# Shaping a nanobody against an HxsD-like protein

The target is an HxsD-like protein from a Myxococcales bacterium, and the starting design is a 112-residue nanobody.

Target sequence: MTQLRFHRELYHPEAVAEALSAFAAYAELTRADDDDAIVVEVAPRYPRHARRIVGELQNYALAKTIDRGGAR

Starting design: EVQLVESGGGLVQAGGSLRLSCVASGITSGLEFMAWYRQPPGNERDWVATILDDIPSDADSVKGRFTVSRDNAKNTLYLQMNSLEPEDTATYYCWDIDRRIWGQGTLVTVSS

Modelled complex:
Amino acid sequence: MTQLRFHRELYHPEAVAEALSAFAAYAELTRADDDDAIVVEVAPRYPRHARRIVGELQNYALAKTIDRGGAR
Amino acid sequence: EVQLVESGGGLVQAGGSLRLSCVASGITSGLEFMAWYRQPPGNERDWVATILDDIPSDADSVKGRFTVSRDNAKNTLYLQMNSLEPEDTATYYCWDIDRRIWGQGTLVTVSS
Repeated sequence: MTQLRFHRELYHPEAVAEALSAFAAYAELTRADDDDAIVVEVAPRYPRHARRIVGELQNYALAKTIDRGGAR
Repeated sequence: EVQLVESGGGLVQAGGSLRLSCVASGITSGLEFMAWYRQPPGNERDWVATILDDIPSDADSVKGRFTVSRDNAKNTLYLQMNSLEPEDTATYYCWDIDRRIWGQGTLVTVSS
């Protein structure tokens, strides 16, 4: 289980939400935000792909943030 | 170098079916992590479905109606769309998650 922090100054909240939806089949995702970040506990469902799932979730959220014109 | 080309779009009546293809060229490895997005007229791109190896994931709005698959021998990603509704009208794009490239899109119009 890995905790990811999506800092609100770096990630668009809708981009993060999109990434979580896209990865829901690949991991159990539990969201518990704090003031500075969207915080996600990631439990990959496929051990063979665990590192790739965690890494690509972060990259997906960043790529979609850029696609939306940045964190704001 | 790497290019994605979608095809299979067109005009179809509600209740109909279409199969979209996304052919990749210029690649030296397979299409392991791919997605379909769609952009309805005047709206932003929405996620439709993702596939990691043979493990699919799809949006609730298309669950049970759309099926994502791939054929790595042909470097092709597919989207089988059944029970189409007018709300499915959009330009459909394939997205290579690993390589971060988009295709050009193929238009699907579903008439009532």

The nanobody sits on a largely helical surface. Its CDR2 gathers around target Y26, CDR1 meets target F23, R52 and E56, and CDR3 and the framework cover target Y60 and K64. Numbering is sequential along each chain, and substitutions are always in the nanobody. All structures and binding outcomes here are computed, not measured.

## Mutant 1

Q: F33 packs against target F23 and E56, L52 against target Y26, H49 and I53, and P56 grazes target A25 and Y26. Do F33L, L52K and P56L together tighten or loosen the modelled complex?

A: They loosen it, and no reliable pose emerges. Lysine may suit the greasy patch poorly, but no single substitution can be blamed.

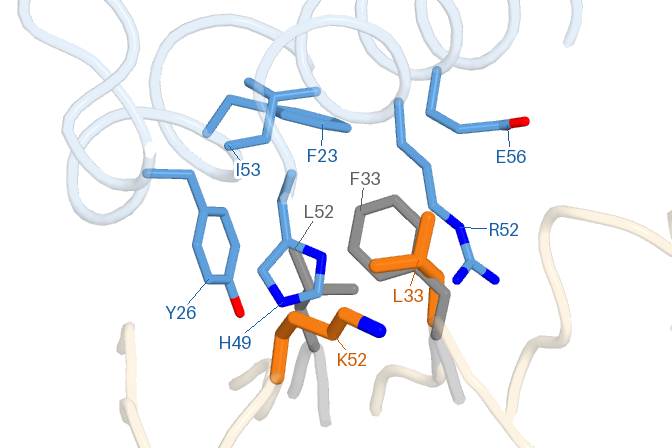
L52K and F33L overlaid on the earlier pose near target F23 and Y26, with old side chains gray, new ones orange and target residues blue. These views use one predicted model apiece and draw its polar contacts as dashes; the text follows the consensus of the predictions, so the two can differ.

## Mutant 2

Q: D53 hydrogen-bonds to target H49. How is D53L predicted to bind compared with the best design so far?

A: About equally well. Leucine packs against H49, while nanobody L52 trades target H49 and I53 for F23. The hydrogen bond seems replaceable. D53 stays.

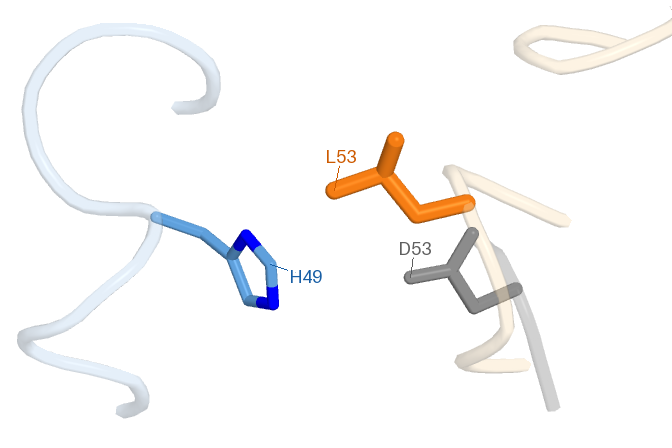
D53L beside target H49.

## Mutant 3

Q: S57 hydrogen-bonds to the backbone of target A22 and lies against target Y26. Is S57T predicted to bind more tightly?

A: No, less tightly, with an uncertain pose. Threonine keeps a hydroxyl, but its extra methyl may not fit so close to the helix.

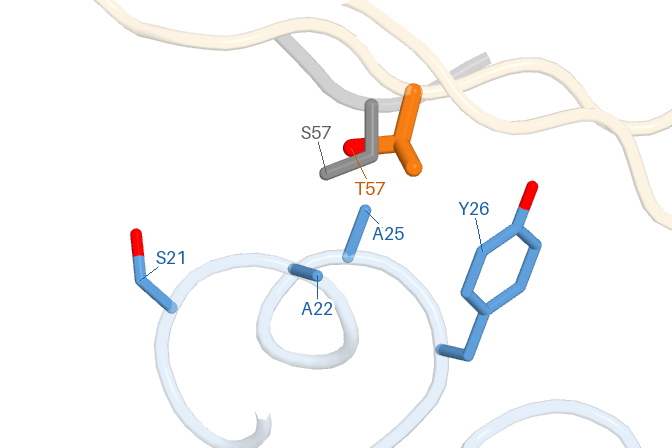
S57T near target A22 and Y26.

## Mutant 4

Q: E32 forms a salt bridge with target R52. Does E32Q give the target a stronger partner in the model?

A: No, an equivalent one. Glutamine hydrogen-bonds to R52 and packs against it, so a neutral polar group apparently suffices. E32 stays.

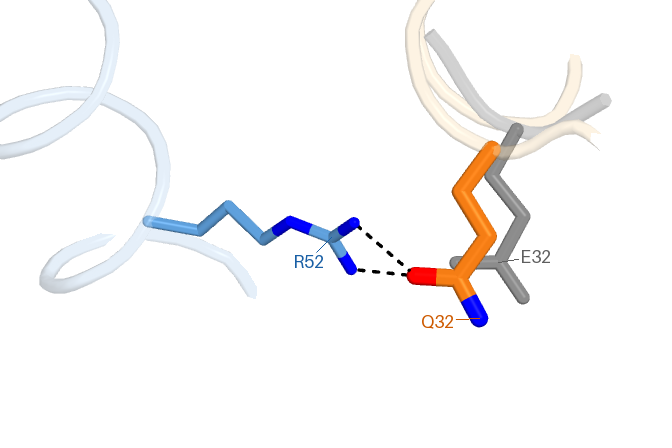
E32Q beside target R52.

## Mutant 5

Q: F33 touches target F23 and E56, L52 meets target Y26, H49 and I53, and I97 rests on target Y60. Are F33Y, L52R and I97L together predicted to harm binding?

A: Yes, severely, and the model cannot place the nanobody reliably. Added bulk and polarity at 33 and 52 are plausible causes, though the effects cannot be separated.

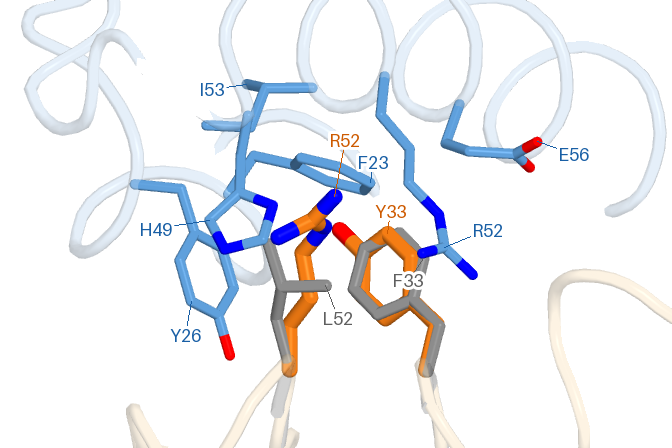
L52R and F33Y overlaid on the earlier pose near target F23, Y26 and E56.

## Mutant 6

Q: I51 only brushes target Y26. Is I51V a predicted improvement?

A: No, it is roughly equal. Valine remains marginal, and a new contact between nanobody F33 and target Y26 brings no evident benefit. I51 stays.

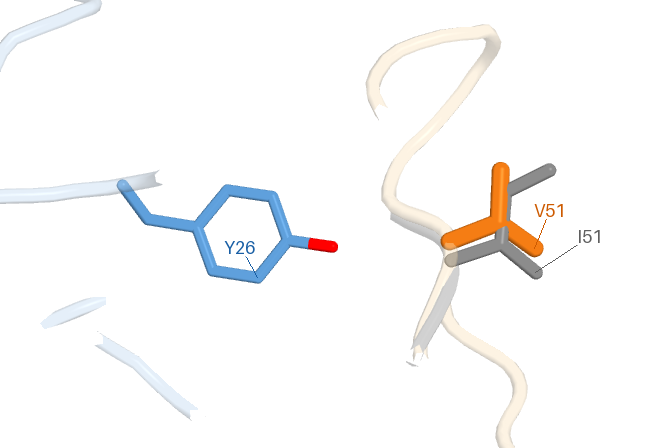
I51V near target Y26.

## Mutant 7

Q: P56 skims target A25 and Y26. Does P56N tighten or loosen the modelled complex?

A: Neither. Asparagine makes the same glancing contact, suggesting that proline's rigidity is dispensable. P56 stays.

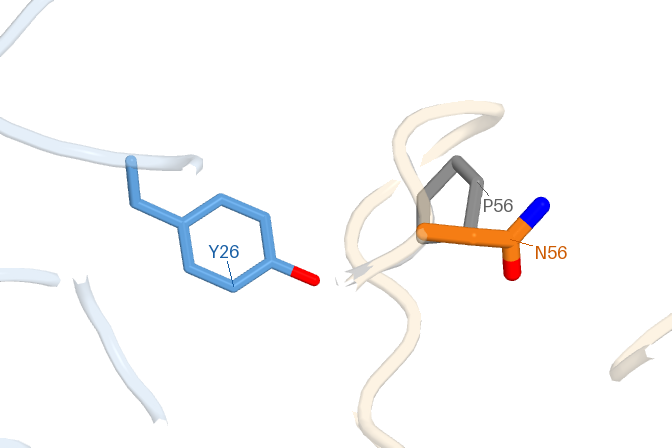
P56N near target Y26.

## Mutant 8

Q: F33 packs against target F23 and E56. How does the predicted binding of F33I compare with the best design so far?

A: It is much tighter, and F33I is carried forward. Isoleucine keeps both contacts, nanobody W95 gains target K64, and nanobody L52 loses target H49. A smaller, branched hydrophobe may let the surfaces settle together better.

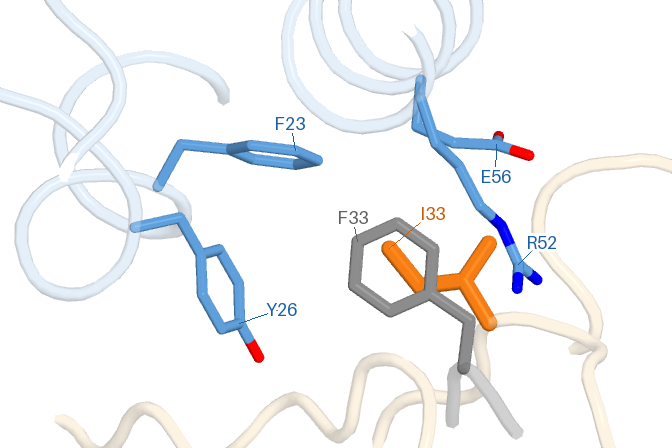
F33I near target F23 and E56.

## Mutant 9

Q: I97 rests on target Y60. Is I97V predicted to bind more tightly?

A: Yes, and it joins F33I in the best design so far. Valine still packs against Y60, so the contacts do not explain the gain. One carbon fewer may simply fit better.

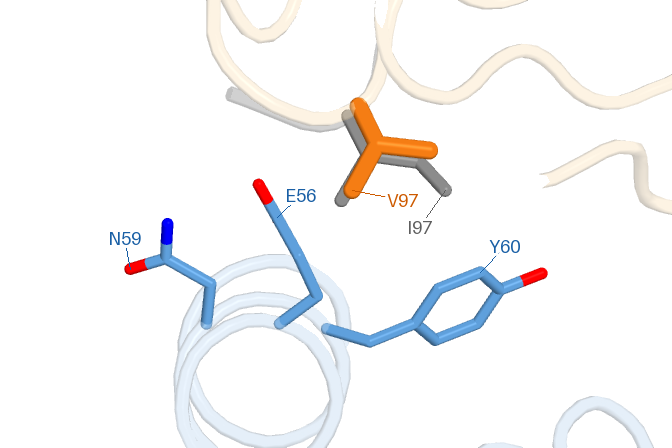
I97V near target N59 and Y60.

## Mutant 10

Q: L52 makes a backbone hydrogen bond to target Y26 and packs against target Y26 and I53. Does L52F make a stronger partner in the model?

A: No, a far weaker one, without a dependable pose. The ring probably crowds this site and may disturb the backbone bond.

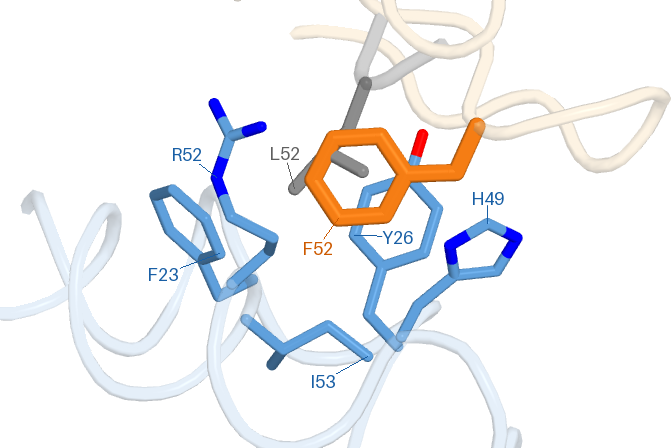
L52F near target Y26 and I53.

## Mutant 11

Q: S57 bonds to the backbone of target A22 and touches target Y26. Is S57D expected to harm binding?

A: Yes, greatly, and the pose becomes uncertain. Aspartate is larger, charged and unable to donate a hydrogen bond to a backbone carbonyl. Together with S57T, this suggests a tight space suited to serine.

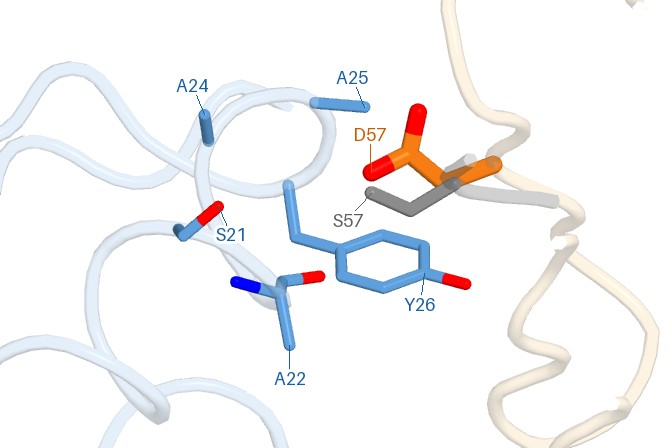
S57D near target A22 and Y26.

## Mutant 12

Q: D98 now hydrogen-bonds to target N59 and lies near the like-charged target E56. Is D98H a predicted improvement?

A: Yes, and it is kept. Histidine hydrogen-bonds to E56 and packs against it, probably turning repulsion into attraction. Nanobody D53 also gains a salt bridge to target R52, and nanobody W102 a hydrogen bond to target D67.

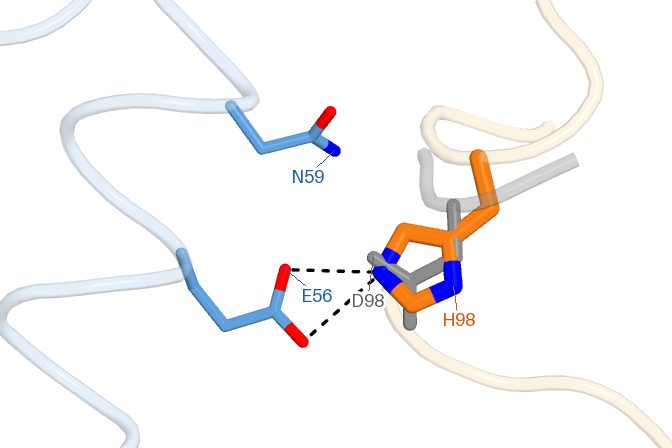
D98H near target E56 and N59.

## Mutant 13

Q: I55 packs against target Y26 and Y46, with a backbone bond to Y26, while G30 and D58 make no lasting contact. Do G30D, I55F and D58Y tighten or loosen the modelled complex?

A: They tighten it, and all three are carried forward. F55 keeps the old contacts and adds target H49, while D30 and Y58 still make no persistent contact. Aromatic packing could explain the gain, but I55F is never tested alone.

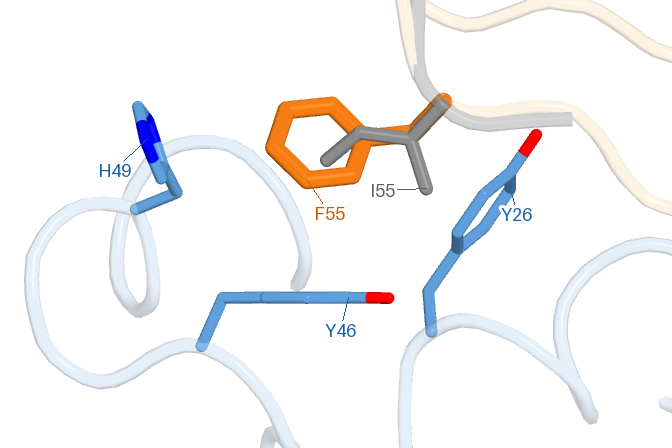
I55F among target Y26, Y46 and H49.

## Mutant 14

Q: E32 pairs with target R52 close to target E56, I33 packs against target F23 and E56, and P56 grazes target A25 and Y26. How is a mutant with E32L, I33F and P56T predicted to bind?

A: Much more weakly than the best design so far, with no convincing pose. Reversing the helpful F33I probably contributes, and leucine cannot form a polar bond with R52, but their shares are unknown.

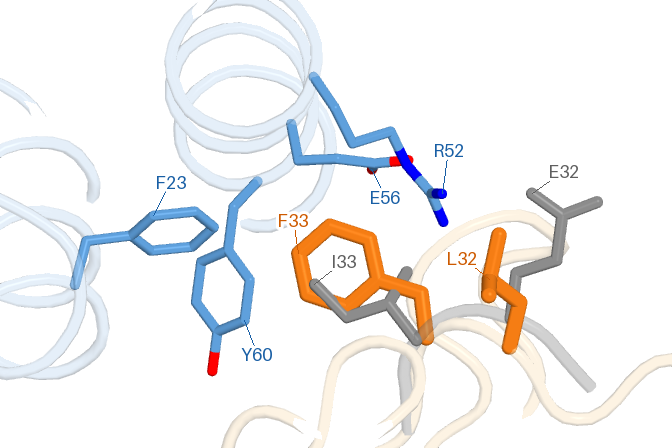
I33F and E32L overlaid on the earlier pose near target F23, R52 and E56.

## Mutant 15

Q: V97 sits against target Y60. Is V97F predicted to bind more tightly?

A: No, far less tightly, and its placement is unreliable. With valine ahead of both isoleucine and phenylalanine, room here appears limited.

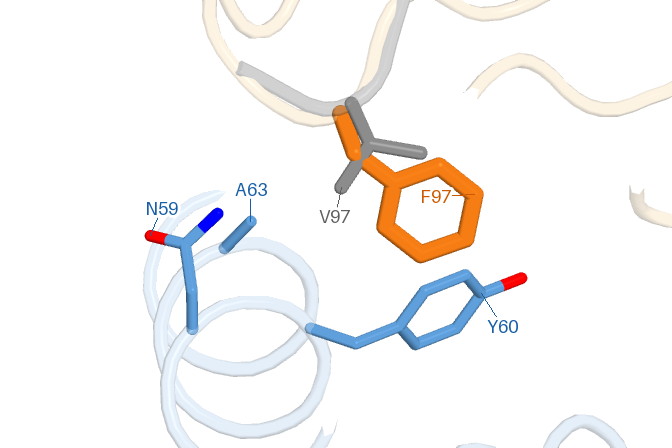
V97F overlaid on the earlier pose near target N59, Y60 and A63.

## Mutant 16

Q: A35 brushes target Y60, L52 now meets target Y26 and E56, and S57 bonds to the backbone of target A22. Do A35N, L52I and S57A make a stronger partner in the model?

A: No, a much weaker one, lacking a trustworthy pose. Alanine removes serine's hydroxyl and isoleucine moves the branch at 52, but any of the three could be responsible.

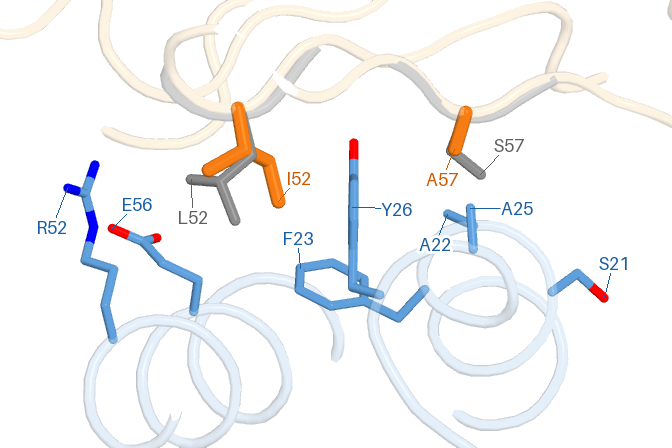
L52I and S57A overlaid on the earlier pose near target A22, Y26 and E56.

## Mutant 17

Q: F55 packs against target Y26, Y46 and H49, with a backbone bond to Y26. Is F55Y expected to harm binding?

A: No, it is about neutral. Tyrosine keeps these contacts and adds a hydrogen bond to H49, which may merely replace bonds to water. F55 stays.

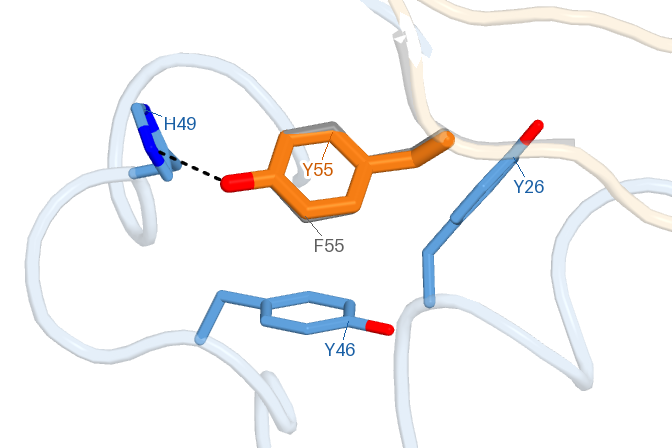
F55Y among target Y26, Y46 and H49.

## The final design and what the target wants

The overall best is mutant 13, carrying G30D, F33I, I55F, D58Y, I97V and D98H. It is predicted to bind far better than the starting design, with a confidently modelled interface.

Final design: EVQLVESGGGLVQAGGSLRLSCVASGITSDLEIMAWYRQPPGNERDWVATILDDFPSYADSVKGRFTVSRDNAKNTLYLQMNSLEPEDTATYYCWDVHRRIWGQGTLVTVSS

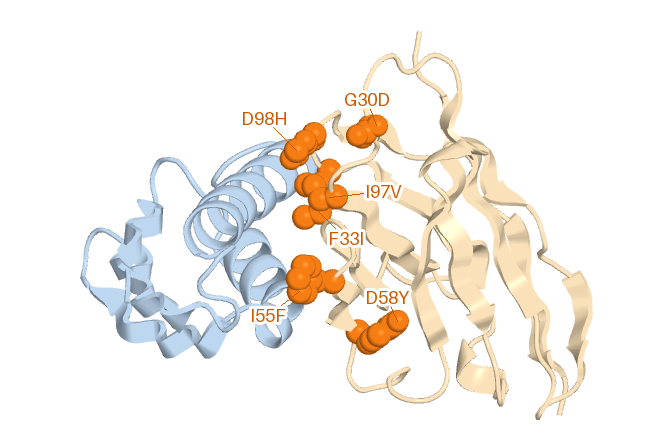
The final complex, with the target pale blue, the nanobody pale orange and side chains that differ from the start as orange spheres.

The predictions favor compact hydrophobes at two nanobody positions: isoleucine at 33, against target F23 and E56, and valine at 97, against target Y60. At 98 they prefer histidine, which can bond to target E56, over aspartate.

Around target Y26, they favor keeping nanobody L52 and S57, since every mutant altering either fares worse. The backbones of nanobody residues 50, 52 and 55 hydrogen-bond to this tyrosine, and either phenylalanine or tyrosine suits 55. Nanobody Y37, W47, W95 and W102 supply further aromatic contacts, though none is varied. Positions 32, 51, 53 and 56 each tolerate the single substitution tried alone.

The models argue against phenylalanine at 33, 52 or 97, threonine or aspartate at 57, and a negative charge at 98.